Side-chain choices for a minibinder against a halobacterial output domain

The target is a halobacterial output domain-containing protein from Actinomycetes. Its binding site combines strands bearing aromatic side chains, an aspartate-rich loop, and further loops that present tyrosines and arginines.

Target sequence: MSHTSFLGIPVEGEITRSARVPQRPLSELRPLLTAVLDDDEVVEFGWQQYTPYFNDGDTCVFDAHSFWARTSAADDARADRRELEVGRYCNIHRTLGGHRLAESGEYPRPELPYEGADEERYRRVRALADAIDGGGFDDVLLEAFGDHATVTVRRSGITVEFYNHE

The binder is a helical protein of 90 residues.

Starting sequence: DSLQYLKHRALYMAKKADRKEARGEEPPEEKQKIMTELAVKDIEYLRKNYPKKKTEPFVKKFEKQKKKGYKLLSILEKLFLLVMKVYQKE

The two are predicted to dock like this:
């Protein structure tokens, strides 16, 4: 089922396999995005994306990372984005809450019970965060925002800026 | 910020390794060794450059287990936990 075409010429094969997940269409991202945008308490969120140049002995692949979300709470207004990250490997978000990871055991360590004020809001934001950095929308994100982008999303619009990762 | 760089690189390596494992693949042994050695160097960097109160309990556990060898994903998750401890306000 690899019959795509370029200018009517059949194209077969693919060049990237092992470090990518199967790609999902934009329509599957929409409900996750909408669930967060429809929550008036969340005023903005964003992430960074590019193809890193890390010397890790493996093929470089596009990566979306450092998802963060800011609520309307006063404590969030002056917070650094690094303090507002949401994900499995993030400290507890000051207003959304989150989970700690068990400090012992084997990979993957379980998440401990939720700590925070509004678990349902956290779940909506976390589901979006996981979708963005999980790799399943990399093609969609790359096409939409480019390779070296800082992306900020608000109900008023999306802002894209050059990501200076150094 | 060196800490954010280390965090991102470790997460990036972990995500790639996890995806390969999900496909039933392992990175070649040579690549796993390179990634593991890099993660070990990152842990030692954090030990040297951040307060011992935050890092020493983790480093002691890590040193006891070093001789047994590590799966890449396990050592990368330990690196994440150390980075989270360094970032935690006291």
């Amino acid at each position: 089922m690899s019959h795509t075409s370029f200018l009517g010429i059949p194209v077969e094969g693919e060049i990237t396999r092992s470090a990518r997940v199967p790609q999902r269409p934009l329509s599957e991202l929409r409900p996750l995005l909408t669930a967060v945008l429809d929550d008036d308490e969340v005023v903005e969120f964003g992430w960074q994306q590019y193809t890193p140049y890390f010397n890790d002995g493996d093929t470089c692949v596009f990566d979306a990372h450092s998802f963060w979300a800011r609520t309307s709470a006063a404590d969030d207004a002056r917070a650094d984005r690094r303090e507002l990250e949401v994900g499995r490997y993030c400290n507890i978000h000051r207003t959304l809450g989150g989970h700690r990871l068990a400090e012992s055991g084997e990979y993957p360590r379980p998440e401990l019970p939720y700590e925070g004020a509004d678990e349902e809001r956290y779940r909506r934001v976390r589901a979006l965060a996981d979708a963005i950095d999980g790799g399943g929308f990399d093609d969609v994100l790359l096409e939409a925002f480019g390779d070296h982008a800082t992306v900020t999303v608000r109900r008023s619009g999306i802002t894209v800026e050059f990501y200076n990762h150094e | 910020d060196s800490l954010q760089y280390l965090k991102h690189r470790a997460l990036y390596m972990a995500k790639k390794a996890d995806r390969k494992e999900a496909r039933g693949e392992e990175p070649p042994e040579e690549k796993q060794k390179i990634m593991t050695e890099l993660a070990v160097k990152d842990i030692e960097y954090l030990r040297k450059n951040y307060p011992k109160k935050k890092t020493e309990p983790f480093v002691k556990k890590f040193e006891k287990q070093k001789k047994k060898g590590y799966k890449l994903l396990s050592i990368l998750e330990k690196l994440f936990l150390l980075v989270m401890k360094v970032y935690q306000k006291e």

All structures and binding effects here are computed estimates that would need confirming by experiment. Each mutant is built from and compared with the incumbent, the best design so far.

1. Problem: What happens with arginine in place of Lys7, tryptophan in place of His8 and serine in place of Arg19? In binder helix 1, Lys7 pairs with target Glu85, His8 contacts target Tyr50, Phe54, Asp63 and His65, and Arg19 meets target Val21 and Gly134. Solution: Predicted binding is sharply reduced. No reliable complex emerges, and no single mutation can be blamed.

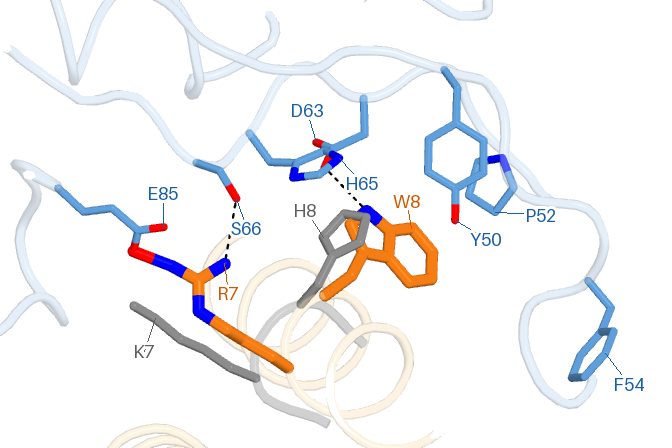
Mutations at binder positions 7 and 8 near target Tyr50, His65 and Glu85, with old side chains gray, new ones orange and target residues blue. The close-ups each come from a single predicted structure, whose polar contacts are dashed; the description keeps to bonds found in a majority of the models.

2. Problem: How does glutamate in place of His8 fare? The histidine lies against target Tyr50, Phe54 and His65 and hydrogen-bonds to Asp63. Solution: Predicted binding is improved, and this mutant becomes the incumbent. Glu8 hydrogen-bonds to target Tyr50 and Tyr163 while still touching His65. The tyrosine hydroxyls probably suit a carboxylate acceptor.

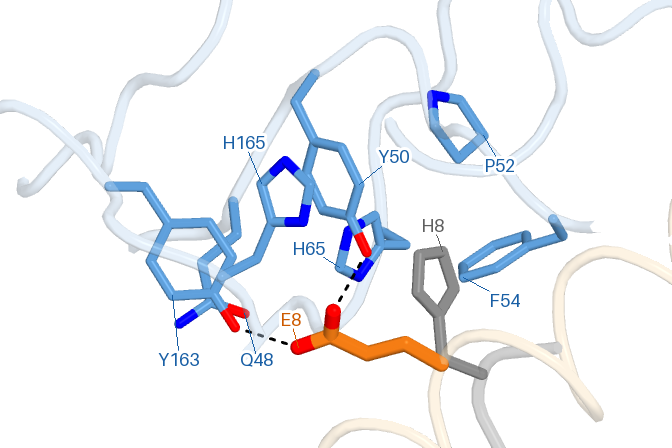
Glutamate in place of His8, near target Tyr50, His65 and Tyr163.

3. Problem: What about methionine in place of Lys7, isoleucine in place of Arg9 and leucine in place of Glu25? Lys7 bonds to target Ser66 and Glu85, Arg9 rests on target Phe54, and loop residue Glu25 grazes target Ser18. Solution: The predicted effect is strongly negative. The binder cannot be placed with confidence, so contacts offer no explanation.

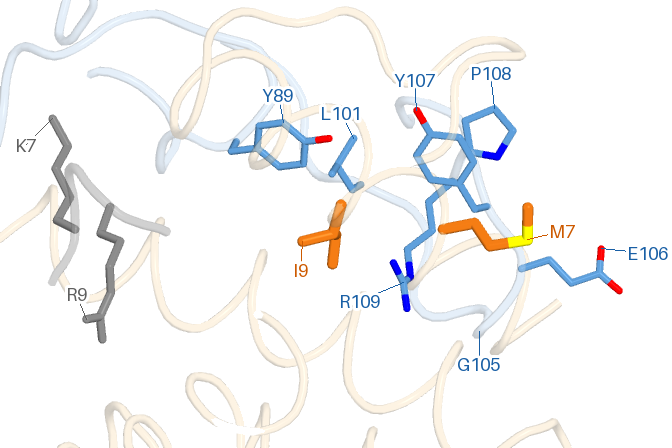
Mutations at binder positions 7 and 9, overlaid on the incumbent's pose, with target Tyr89, Tyr107 and Arg109.

4. Problem: What does asparagine in place of Lys85 do? This helix 4 lysine has no lasting target contact in the incumbent. Solution: The predicted effect is positive, and the mutation is kept. Asparagine makes no lasting contact either. Binder Tyr12 gains packing against target Val61, but the cause of the improvement is unclear.

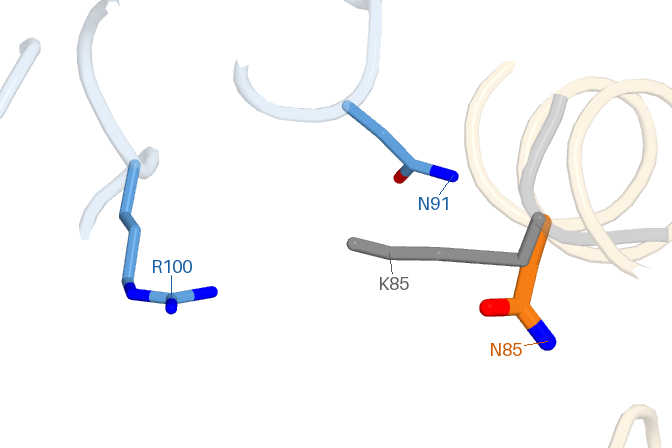
Asparagine in place of Lys85, near target Asn91 and Arg100.

5. Problem: What follows from tyrosine in place of Arg19? The arginine touches target Val21 and hydrogen-bonds to the backbone of Asp133 and Gly134. Solution: Predicted binding is greatly reduced. Tyrosine keeps the Val21 and Gly134 contacts but misses Asp133, which also loses its salt bridge to binder Lys15. Arginine's multiple donors likely fit this backbone better.

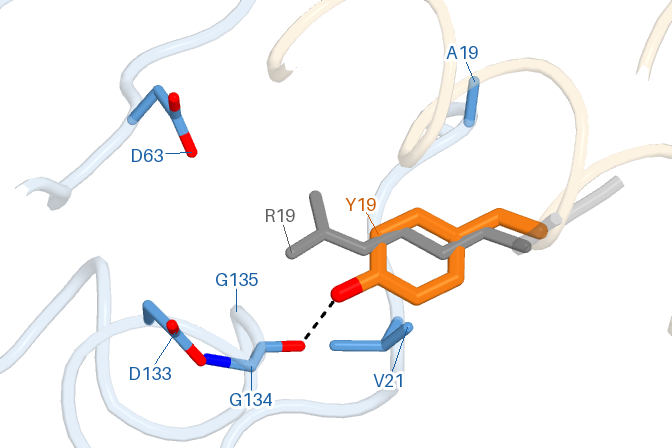
Tyrosine in place of Arg19, near target Val21, Asp133 and Gly134.

6. Problem: How do glutamate in place of Tyr5, methionine in place of Tyr12 and tyrosine in place of Lys16 combine? Tyr5 touches target Phe54, Tyr12 nestles among target Pro52, Phe54, Cys60, Val61 and Asp63, and Lys16 pairs with target Asp56 and Asp58. Solution: Their predicted effect is strongly negative. Glu5 disengages, Met12 retains only target Pro52, and Tyr16 just brushes target Asp58. Lost packing and lost salt bridges may both contribute.

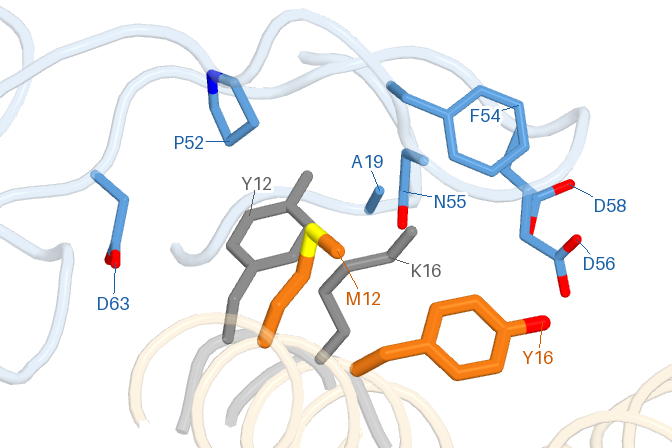
Mutations at binder positions 12 and 16, near target Pro52, Phe54, Asp56 and Asp58.

7. Problem: What comes of tyrosine in place of Lys71, a loop residue with no regular target partner? Solution: Predicted binding is reduced. The ring reaches target Tyr107, but binder Glu77 loses its hydrogen bond to target Tyr89, and binder Met84 leaves target Tyr89 and Cys90. Those losses seem to outweigh the gain.

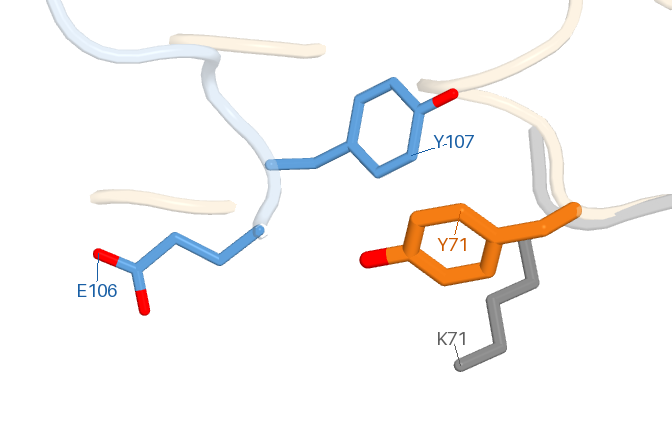
Tyrosine in place of Lys71, near target Glu106 and Tyr107.

8. Problem: How does valine in place of Glu77 compare? This helix 4 glutamate touches target Tyr107 and hydrogen-bonds to Tyr89 and the Arg109 backbone. Solution: The predicted effect is negative. Valine retains only packing against target Tyr89, presumably because its short side chain cannot hydrogen-bond.

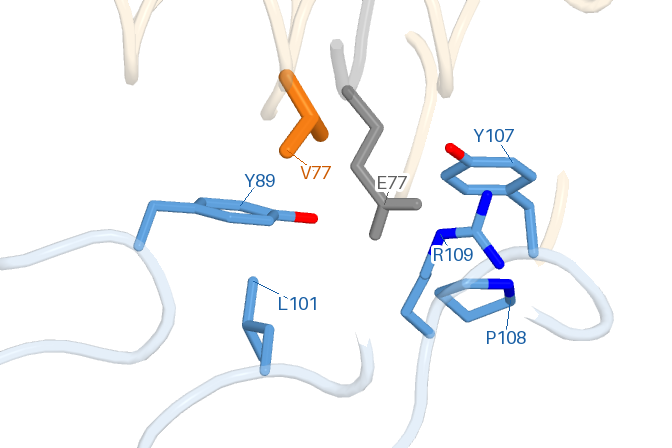
Valine in place of Glu77, near target Tyr89, Tyr107 and Arg109.

9. Problem: What about glutamate in place of Lys31, arginine in place of Glu77 and phenylalanine in place of Gln88? Lys31, in helix 2, pairs with target Asp58. Glu77 hydrogen-bonds to target Tyr89 and Arg109, and Gln88 to the target backbone at Arg82 and Asn91. Solution: Predicted binding is much reduced. Glu31 faces a like charge, while Arg77 and Phe88 touch the target without those hydrogen bonds. Any of these changes could be responsible.

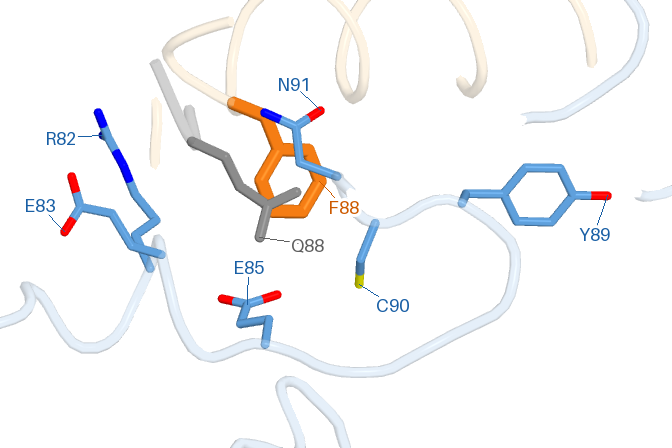
Phenylalanine in place of Gln88, near target Glu85, Cys90 and Asn91.

10. Problem: What results from methionine in place of Arg9, which leans on target Phe54? Solution: A large negative effect is predicted. Methionine still touches Phe54, so local packing does not explain it. The cost may be indirect, as binder Lys15 loses its salt bridge to target Asp133 and binder Asp18 leaves target Tyr107.

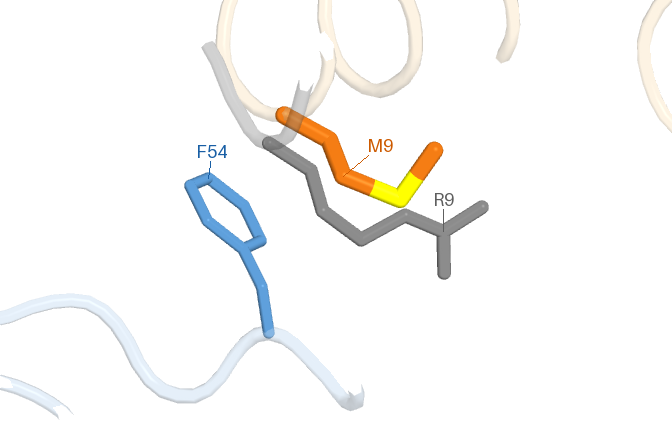
Methionine in place of Arg9, beside target Phe54.

11. Problem: How does tryptophan in place of Tyr87 fare? This helix 4 tyrosine touches target Arg82 and hydrogen-bonds to target Glu85. Solution: Predicted binding is reduced. Tryptophan bonds to the Arg82 backbone but gives up Glu85, and binder Lys20 loses its salt bridge to target Asp58. The larger ring may shift the binder's seating.

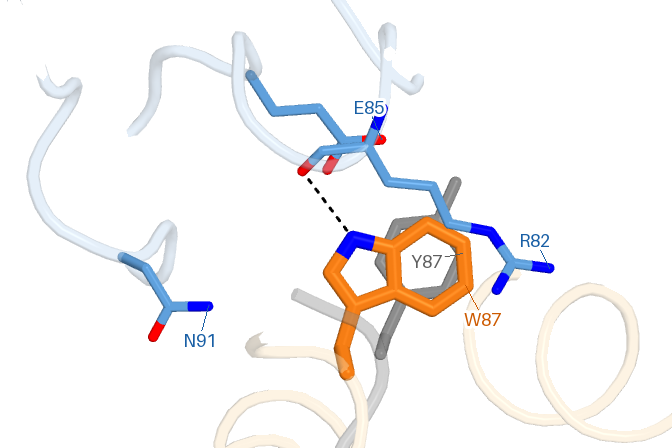
Tryptophan in place of Tyr87, near target Arg82 and Glu85.

12. Problem: What happens with glutamate in place of Lys31, tyrosine in place of Leu73 and isoleucine in place of Leu81? Lys31 pairs with target Asp58, and the helix 4 leucines touch target Tyr107 and Tyr89, respectively. Solution: Predicted binding is essentially unchanged, so the incumbent stays. All three positions keep those neighbors, with Glu31 now facing a like charge and Ile81 adding target Leu101. The effects may be small or may cancel.

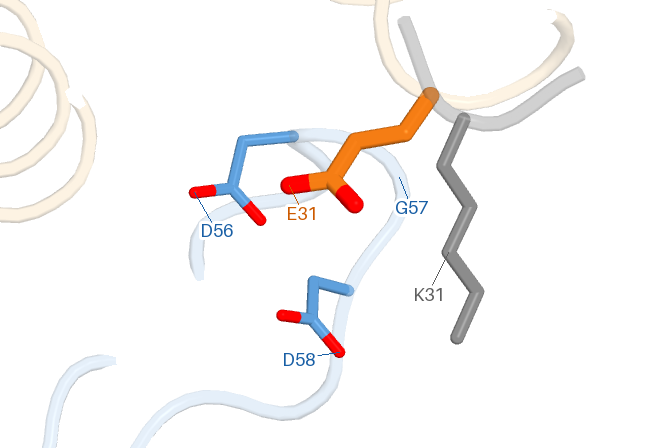
Glutamate in place of Lys31, near target Gly57 and Asp58.

13. Problem: What does arginine in place of Tyr5 do? The tyrosine lies against target Phe54. Solution: The predicted effect is negative. Arginine only skims target Phe54 and His165, and binder Glu8 loses packing with target Tyr50 and Tyr163. An aromatic ring probably seats this end of the helix better.

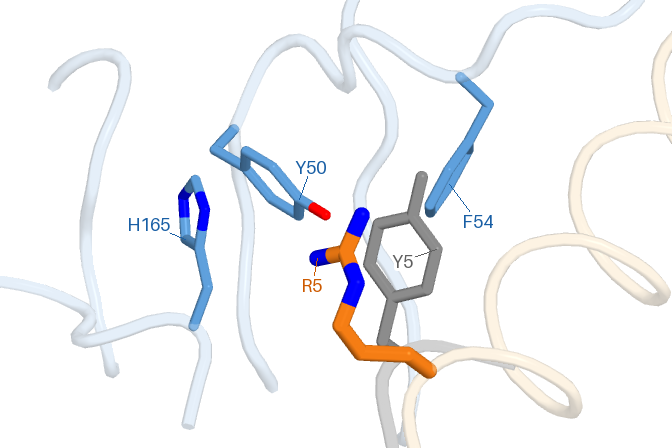
Arginine in place of Tyr5, near target Phe54 and His165.

14. Problem: How does alanine in place of Lys31 compare? The lysine touches target Gly57 and forms a salt bridge with Asp58. Solution: Predicted binding is improved, giving a new incumbent. Alanine still contacts both residues, and binder Glu8 and Lys16 gain packing with target Phe54 and Val61, respectively. The salt bridge appears dispensable, and a methyl group may fit this loop more easily.

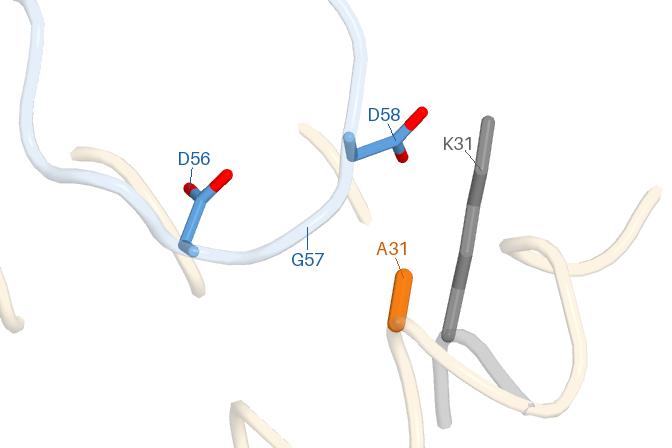
Alanine in place of Lys31, near target Gly57 and Asp58.

15. Problem: What follows from glutamate in place of Asp18, leucine in place of Lys78 and alanine in place of Phe80? Asp18, in helix 1, hydrogen-bonds to target Tyr107. In helix 4, Lys78 sits near target Arg109 and Phe80 against target Tyr89. Solution: The predicted effect is positive, and all three are kept. Glu18 hydrogen-bonds to Tyr89 and touches both target tyrosines, Leu78 grazes Arg109, and Ala80 still meets Tyr89. Longer reach and less charge repulsion may help, though neither is tested alone.

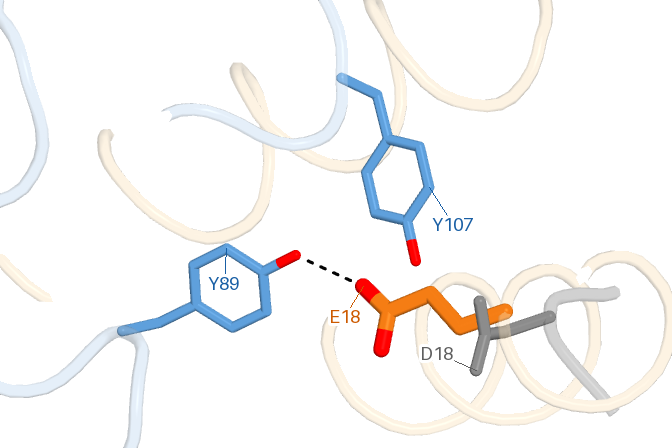
Glutamate in place of Asp18, near target Tyr89 and Tyr107.

16. Problem: What about glutamine in place of Arg23, a helix 1 residue in light contact with target Ala19, Arg20 and Val21? Solution: Predicted binding is about the same, and the incumbent stays. Glutamine only brushes target Arg20, suggesting that this position contributes little.

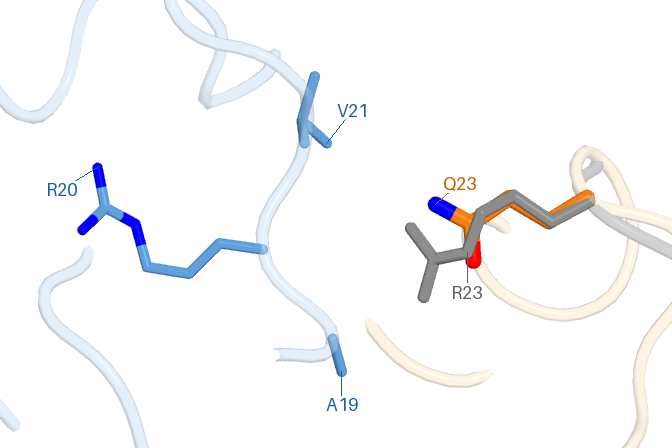
Glutamine in place of Arg23, near target Ala19, Arg20 and Val21.

The best design is mutant 15, which carries Glu8, Glu18, Ala31, Leu78, Ala80 and Asn85. Its predicted binding is greatly improved over the start, and its interface is modelled with confidence.

Final sequence: DSLQYLKERALYMAKKAERKEARGEEPPEEAQKIMTELAVKDIEYLRKNYPKKKTEPFVKKFEKQKKKGYKLLSILELLALLVMNVYQKE

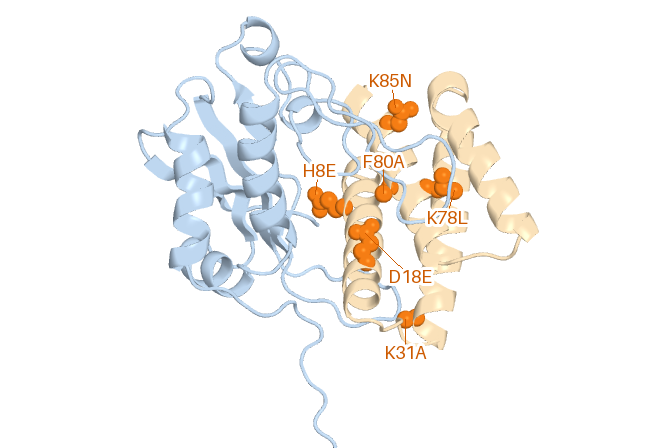
The final complex, with the target pale blue, the binder pale orange and side chains that differ from the start as orange spheres.

The predictions favor an interface carried by binder helices 1 and 4. Helix 1 does best with tyrosines at 5 and 12 against target Phe54, a carboxylate at 8 for target Tyr50 and Tyr163, and arginines at 9 and 19. Its lysines at 7, 15, 16 and 20 pair with the target's acidic residues, though none is tested alone. On helix 2, small alanine is preferred at 31, beside the aspartate-rich loop.

On helix 4, the predictions favor glutamate at 77 to hydrogen-bond with target Tyr89 and Arg109, with nonpolar side chains nearby, asparagine at 85 and tyrosine at 87. They disfavor tyrosine at binder positions 19 and 71, tryptophan at 87, arginine at 5, methionine at 9 and valine at 77.